# Fitting a nanobody to a helical surface

How can a binder cover exposed leucines, valines and alanines while accommodating the charged side chains among them? That is the problem posed by a mostly helical site on the target, a luciferase family protein from Nonomuraea. All structures and binding outcomes here come from computation, not measurement.

Target: MAVPLSARGGGQTSYVERAKTEFGTWSVLAMTHAPDAVVFTVGDIEILRLIGRDTAHLHLTRPVLERLHEALAVSAHVHLATQEQDGWITLRLDTRADFDLLVALVSLAIKANTDPA

Starting nanobody: EVQLVESGGGLVQAGGSLRLSCAASGSIPSDYLMGWYRQAPGKQRVVVASILSGEFTFYSNSVKGRFTISRDNAKNTVYLQMNSLKPEDTAVYYCWLFDGGSSDYWGQGTQVTVSS

Folding the sequences together gives this model.
């Protein structure tokens, strides 16, 4: 049987499934299930919502987004929800690089949502 | 508390190169955004390049392809390799660290002057 393209590394495991496994080991995060998503919170604050096979909604907060927006204006992998203006981003998890970026951004989001403004 | 110390600025001819260094010390967070801003005379301070967690780099359009940001985790030092310098790159360059919460830390700045 030929190995499926780039996805064989996960063995049909989506990067959303890898994200669930990874963040489920982070003691600062609490994982809960919603009808169409897996939700991670720090304290009582939802910061990450994993949806379907390839979508992550992440709460970076407005101060972090303002700083990242200036630096990330040309990124093809991050979709900023500027009209919603609540500090959330949407990240497509199509490649290992997307997953690695998500891991780095979640670490930043935890700090952003737990530090005093 | 984080302290940032820049070095490597100076005077260079157009087309030349400089390498800026920024050494971080103190209570350095495990995940942070670090980078370089610059301020030309009479202008706002603007982002040049940034690096997240040592792997993900971001560049303003005006420097993309000419500048490279990198980090040496063992030395807590961030570098900006500046190639193909142009007179419009003349500015004070500031090292910057954002801890992901409410704190921005700035270096004192280092002057870069590119003569035609």
């Amino acid at each position: 049987m030929a190995v499926p393209l780039s996805a064989r590394g996960g063995g049909q495991t989506s990067y959303v499934e890898r994200a669930k496994t990874e963040f489920g080991t982070w003691s600062v995060l609490a994982m809960t299930h919603a009808p169409d998503a897996v939700v991670f919170t720090v304290g009582d604050i939802e910061i990450l919502r994993l949806i379907g096979r390839d979508t992550a909604h992440l709460h970076l907060t407005r101060p972090v987004l303002e700083r990242l927006h200036e630096a990330l204006a040309v990124s093809a992998h991050v979709h900023l929800a500027t009209q919603e203006q609540d500090g959330w981003i949407t990240l497509r998890l199509d490649t290992r690089a997307d997953f690695d970026l998500l891991v780095a951004l979640v670490s930043l989001a935890i700090k952003a949502n737990t530090d005093p403004a | 508390e984080v302290q940032l110390v820049e070095s490597g600025g100076g005077l260079v001819q157009a087309g030349g190169s400089l390498r800026l260094s920024c050494a971080a010390s103190g209570s350095i967070p495990s995940d942070y955004l670090m980078g370089w801003y610059r301020q030309a005379p009479g202008k706002q301070r603007v982002v040049v390049a940034s690096i997240l967690s040592g792997e993900f780099t971001f560049y303003s359009n005006s420097v993309k392809g000419r500048f490279t940001i990198s980090r040496d985790n063992a030395k807590n030092t961030v570098y900006l390799q500046m190639n193909s310098l142009k007179p419009e790159d003349t500015a004070v360059y500031y090292c910057w660290l954002f801890d992901g919460g409410s704190s921005d830390y700035w270096g004192q700045g280092t002057q870069v002057t590119v003569s035609s």

Numbering runs sequentially along each chain, without an antibody scheme. Mutations are made in the working design, the best nanobody so far, which changes only when a mutant improves on it.

## 1. G101->V

Problem: G101, in the binding loop CDR3, grazes target K111 and D115. What does valine do?

Solution: It is predicted to stabilize the complex and is kept. V101 rests against K111, and binder S30 and S102 gain backbone hydrogen bonds to target K111 and R67, respectively. These gains may outweigh lost contacts with target A104 and A117.

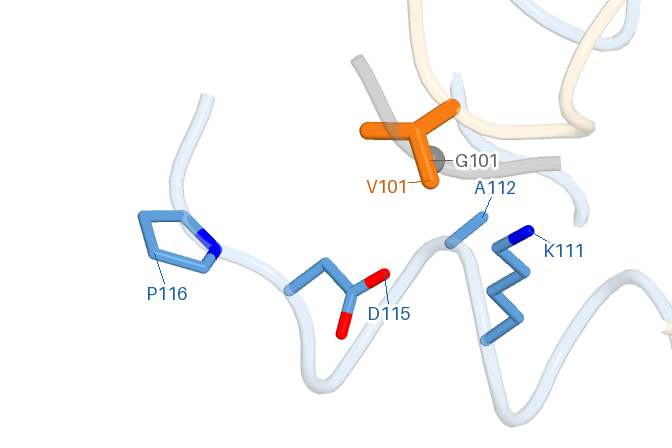
G101->V, with the old residue gray, the new orange, and target K111, A112, D115 and P116 blue. Throughout, dashed lines are the polar contacts of just the one model drawn; only those that persist from model to model count as bonds in the text.

## 2. F56->M

Problem: F56 in CDR2 lies against target L101. How does methionine compare?

Solution: The mutation is predicted to be neutral. M56 touches target D100 and L101, so a flexible nonpolar chain apparently substitutes for the ring.

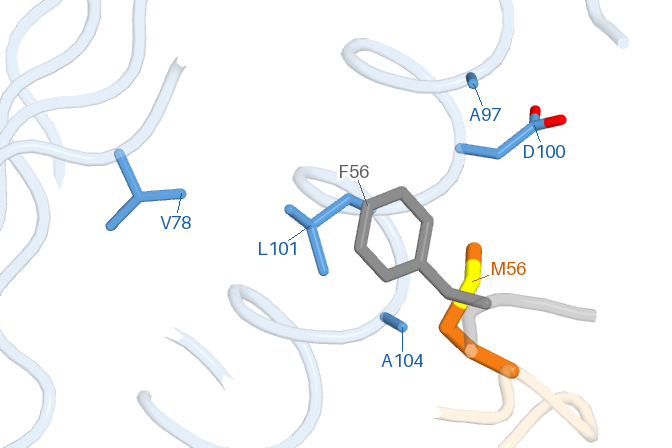
F56->M beside target A97, D100 and L101.

## 3. V101->T

Problem: V101 contacts target K111. What if a hydroxyl replaces one methyl group?

Solution: Affinity is expected to hold steady. Threonine meets target K111 and D115, suggesting that its similar branched shape suffices.

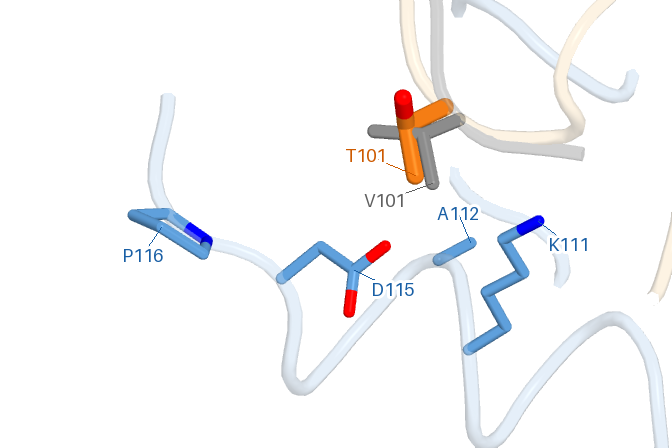
V101->T near target K111 and D115.

## 4. F98->I

Problem: F98 in CDR3 sits against target V64 and R67. How does isoleucine fare?

Solution: This mutant is expected to be a much weaker binder. No reliable bound arrangement emerges, so contacts cannot explain it; possibly the flat ring is needed.

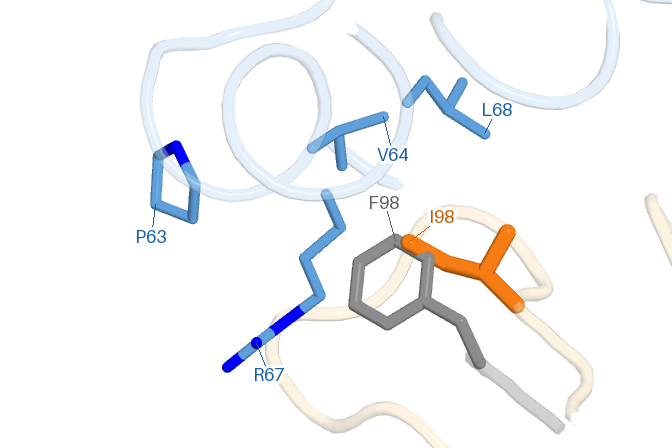
F98->I with target V64, R67 and L68.

## 5. L33->P and F58->L

Problem: L33 in CDR1 touches target L68, and F58 in CDR2 touches target A71 and L72. What happens when both shrink?

Solution: The pair is predicted to stabilize the complex greatly, and both are kept. P33 meets target L108, and L58 meets target V74. Binder W96 gains target L68 and binder V47 gains a backbone hydrogen bond to target E70, while binder L52 leaves target A104. Smaller residues may let the nanobody settle differently, but neither mutation can be credited alone.

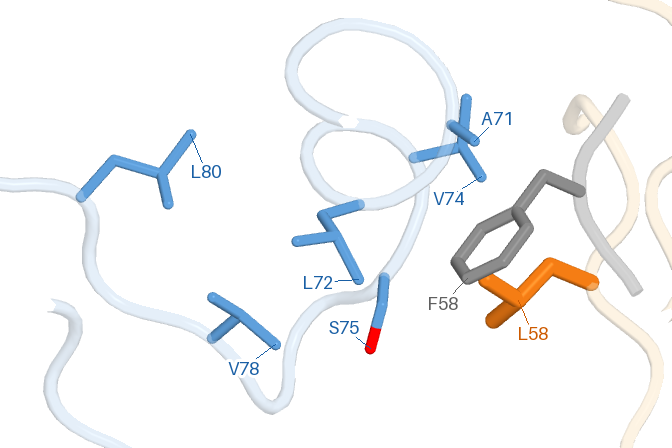
F58->L near target A71, L72 and V74.

## 6. G54->F

Problem: G54 in CDR2 has no lasting target contact. What does adding a ring do?

Solution: It is expected to enhance affinity and joins the working design. F54 covers target V103 and A104, probably shielding nonpolar helix surface from water.

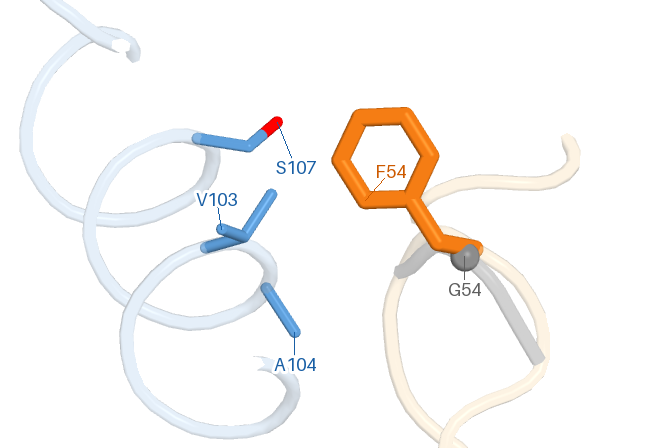
G54->F beside target V103, A104 and S107.

## 7. S53->D

Problem: S53 in CDR2 rests on target A104. How does a negative charge fare?

Solution: The mutation is predicted to be deleterious. D53 retains A104 and binder F56 gains it, but binder F54 loses target V103 and A104. A carboxylate, which prefers water, may disturb this nonpolar patch.

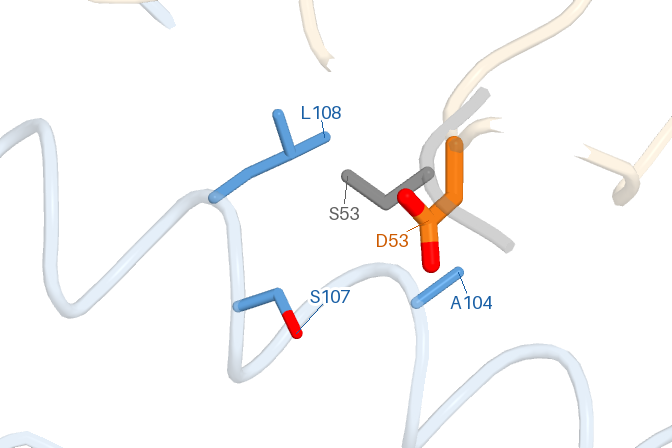
S53->D with target A104, S107 and L108.

## 8. L58->I

Problem: L58 now contacts target A71 and V74. Does moving its branch point matter?

Solution: Predicted affinity stays about level. I58 touches target S75 instead, perhaps an even trade.

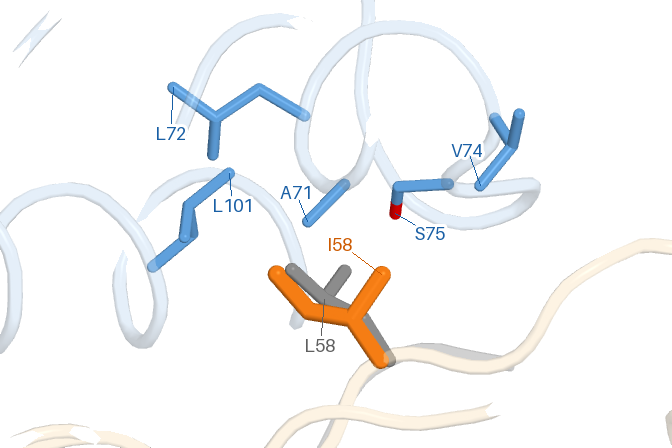
L58->I near target A71, V74 and S75.

## 9. V101->I

Problem: V101 now meets target K111, D115 and A117. What does an extra carbon do?

Solution: The change is predicted to be neutral. I101 keeps K111 and D115 without A117; an uncharged, branched residue again seems sufficient.

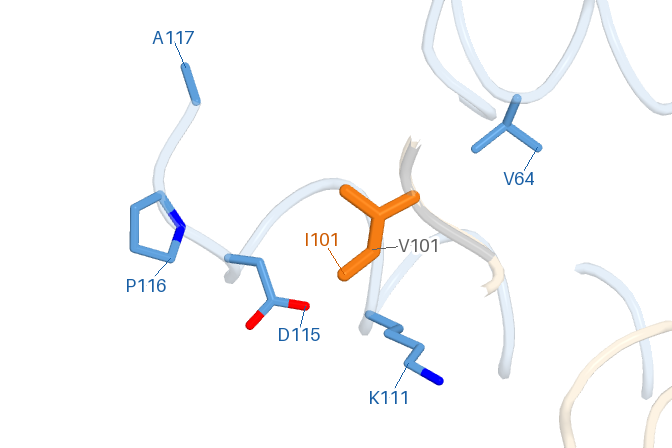
V101->I beside target K111, D115 and A117.

## 10. Y32->F

Problem: Y32 in CDR1 leans on target K111. What follows from removing its hydroxyl?

Solution: The mutant is expected to bind about equally well. F32 only brushes K111, suggesting that this contact contributes little.

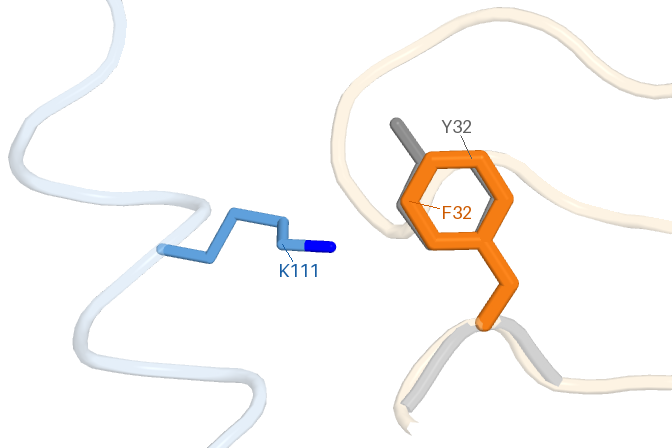
Y32->F next to target K111.

## 11. G100->T and S102->P

Problem: In CDR3, G100 skims target V64, L108 and A112, while S102 makes a backbone hydrogen bond to target R67. What if both change?

Solution: Together they are predicted to destabilize the complex severely. T100 contacts target K111 and A112 and hydrogen-bonds to target D115, while P102 exchanges the R67 bond for contact with target A117. Binder F98 gains target L108, but binder V47 and L58 lose target E70 and V74, respectively. A stiffer loop may shift the nanobody, though the two effects cannot be separated.

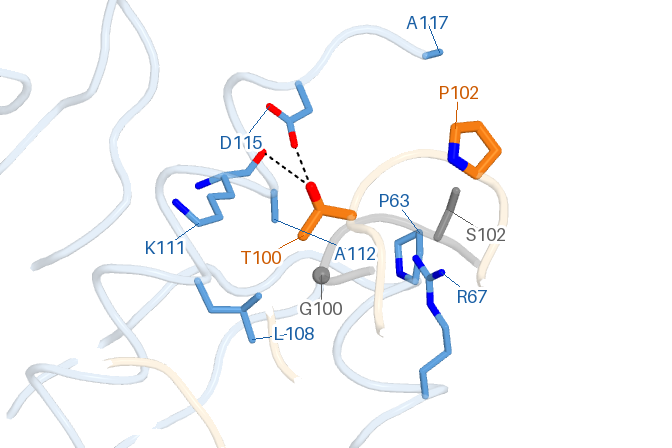
G100->T and S102->P with target R67, K111, D115 and A117.

## 12. Y32->M

Problem: Y32 contacts target K111. What happens without its ring?

Solution: The effect is predicted to be neutral. Methionine also lies against K111, so aromatic character appears optional.

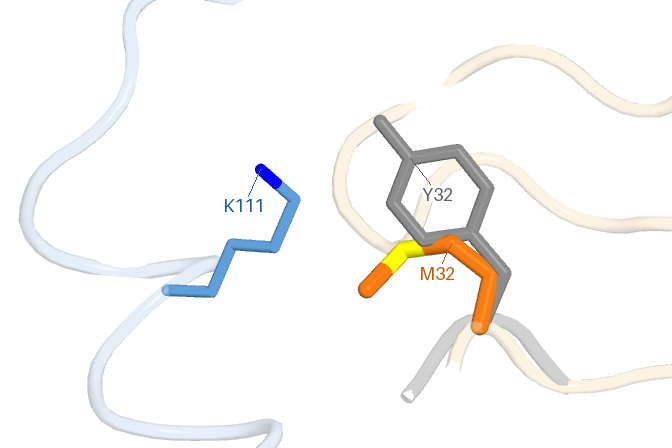
Y32->M beside target K111.

## 13. F56->Y

Problem: F56 now touches target A97, D100 and L101. What does a hydroxyl change?

Solution: Little change in affinity is expected. Y56 keeps those contacts and hydrogen-bonds to the A97 backbone, perhaps merely replacing a bond to water.

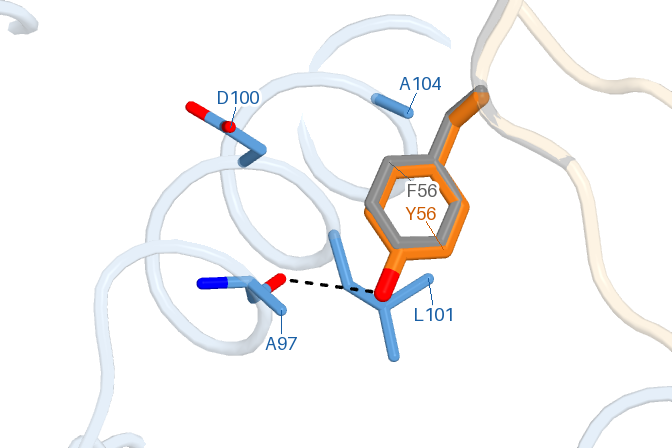
F56->Y near target A97, D100 and L101.

## 14. S53->W and F98->Y

Problem: S53 touches target A104, and F98 touches target V64 and R67. What if both grow?

Solution: The pair is expected to reduce affinity sharply. The nanobody cannot be placed with confidence, leaving no contacts to interpret. Crowding at either position is possible.

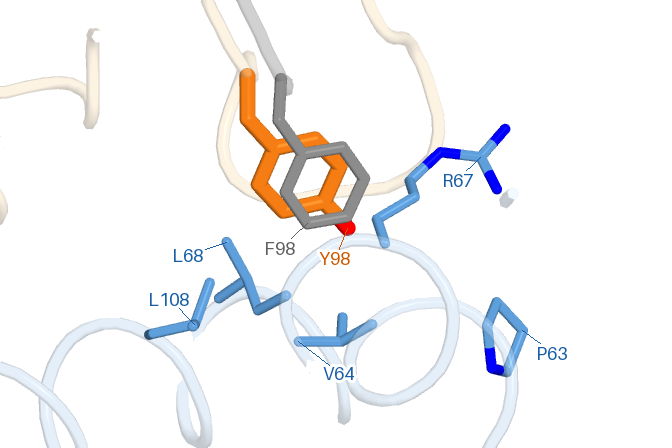
F98->Y with target V64, R67 and L68.

## 15. Y59->S

Problem: Y59 in CDR2 has only glancing contact with target V74. How does serine compare?

Solution: It is predicted to be neutral. S59 remains marginal, which may explain the tolerance, although binder D104 loses contact with target R67.

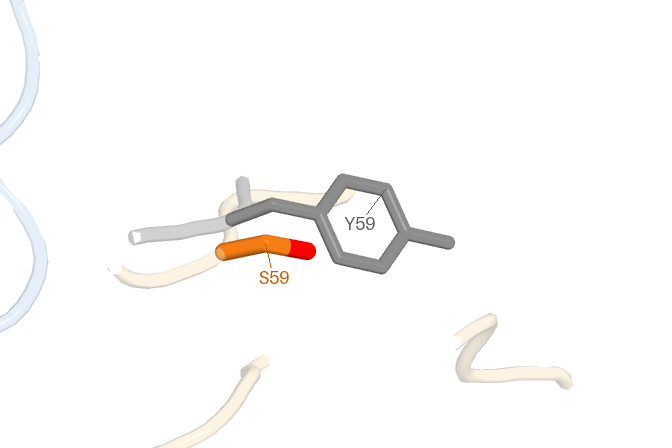
Y59->S, with no target residue close enough to draw.

## 16. W96->I and G100->M

Problem: W96 in CDR3 lies against target R67 and L68, while G100 skims target V64, L108 and A112. How do two aliphatic replacements fare?

Solution: They are predicted to be strongly deleterious. I96 makes no stable contact. M100 reaches V64, which binder F98 loses, and binder V101 loses target K111. The missing ring, the added bulk or both could be responsible.

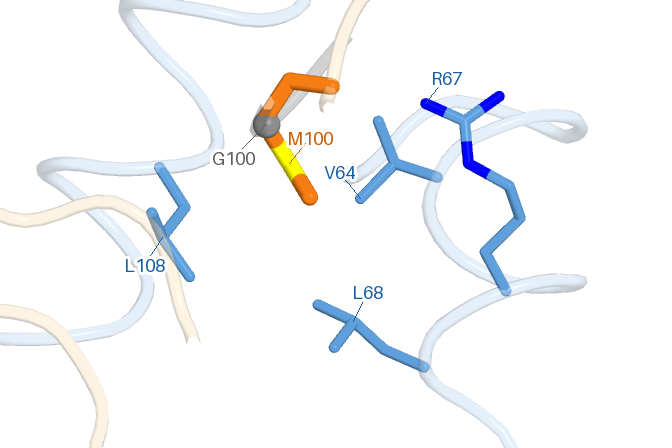
G100->M near target V64, R67 and L108.

## 17. G100->I

Problem: G100 lightly touches target V64, L108 and A112. What does replacing it alone do?

Solution: The mutant is expected to be a weaker binder. I100 engages those residues and target K111, which binder V101 loses. Binder D99 gains a backbone hydrogen bond to target R67, but binder W96 and D104 lose that arginine. Filling this space seems to displace more useful contacts.

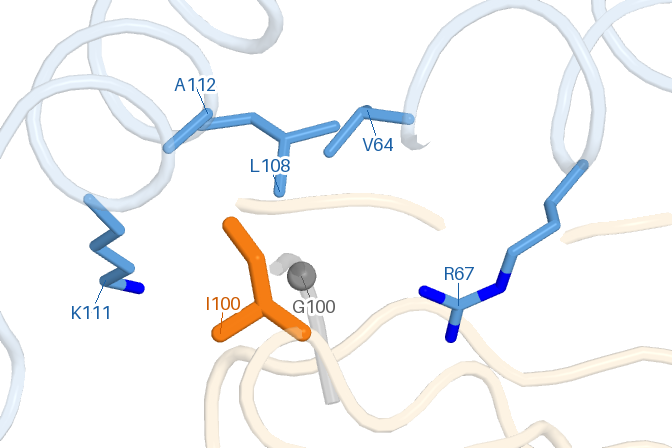
G100->I among target V64, L108, K111 and A112.

## 18. V101->D

Problem: V101 contacts target K111, D115 and A117. How does aspartate fare among mixed charges?

Solution: It is expected to reduce affinity greatly. D101 leaves those partners and only grazes target P63. Repulsion from D115 and lost packing may outweigh any attraction to K111.

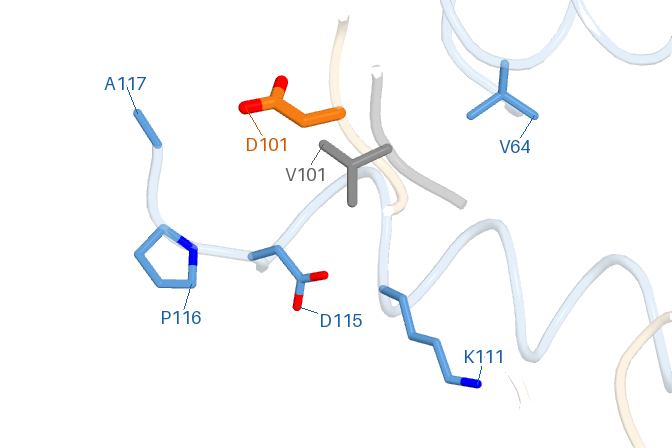
V101->D with target K111, D115 and A117.

## 19. W96->E

Problem: W96 rests against target R67 and L68. What does glutamate do beside the arginine?

Solution: It is predicted to destabilize the complex substantially. E96 forms a salt bridge with R67 but loses L68, and binder L58 and V101 lose target V74 and K111, respectively. Charge pairing apparently cannot replace the broad ring.

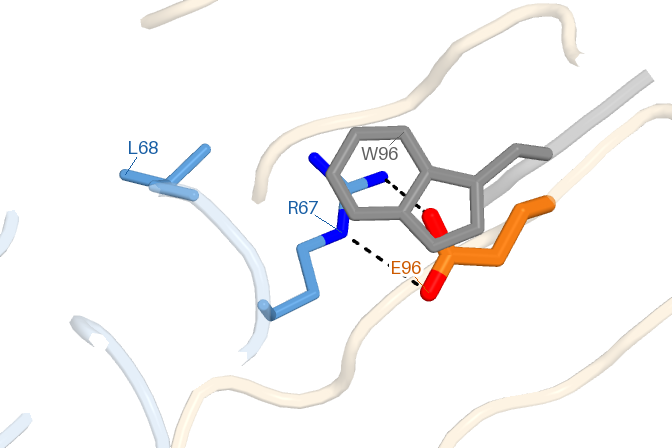
W96->E beside target R67 and L68.

## What this target wants

The best design carries L33->P, G54->F, F58->L and G101->V. Its interface is confidently modelled, and it is expected to be a much stronger binder than the starting nanobody.

Final nanobody: EVQLVESGGGLVQAGGSLRLSCAASGSIPSDYPMGWYRQAPGKQRVVVASILSFEFTLYSNSVKGRFTISRDNAKNTVYLQMNSLKPEDTAVYYCWLFDGVSSDYWGQGTQVTVSS

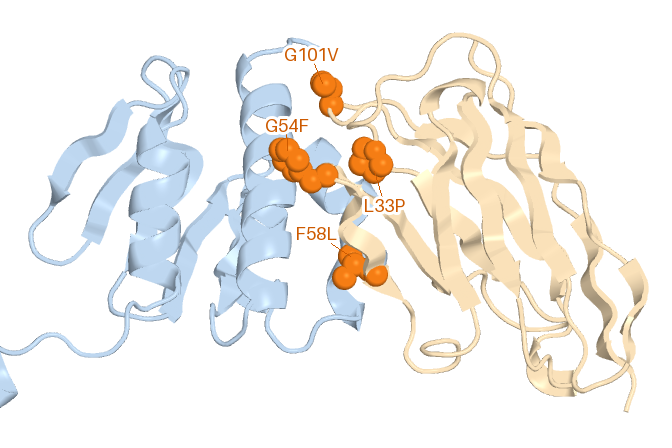
The final complex, with the target pale blue, the binder pale orange and side chains differing from the start as orange spheres.

The predictions favor aromatic binder residues W96 and F98 against target V64, R67 and L68, and binder F54 over target V103 and A104. They also favor binder P33 and L58 as a pair, glycine at 100, and an uncharged, branched residue at 101 beside target K111. Binder positions 32, 56 and 59 tolerate the replacements tried, and 58 accepts isoleucine.

They disfavor acidic residues at binder positions 53, 96 and 101, bulk at 100, and loss of the rings at 96 and 98. Overall, they favor covering nonpolar surface while preserving neighboring contacts, which a new hydrogen bond or salt bridge may not repay.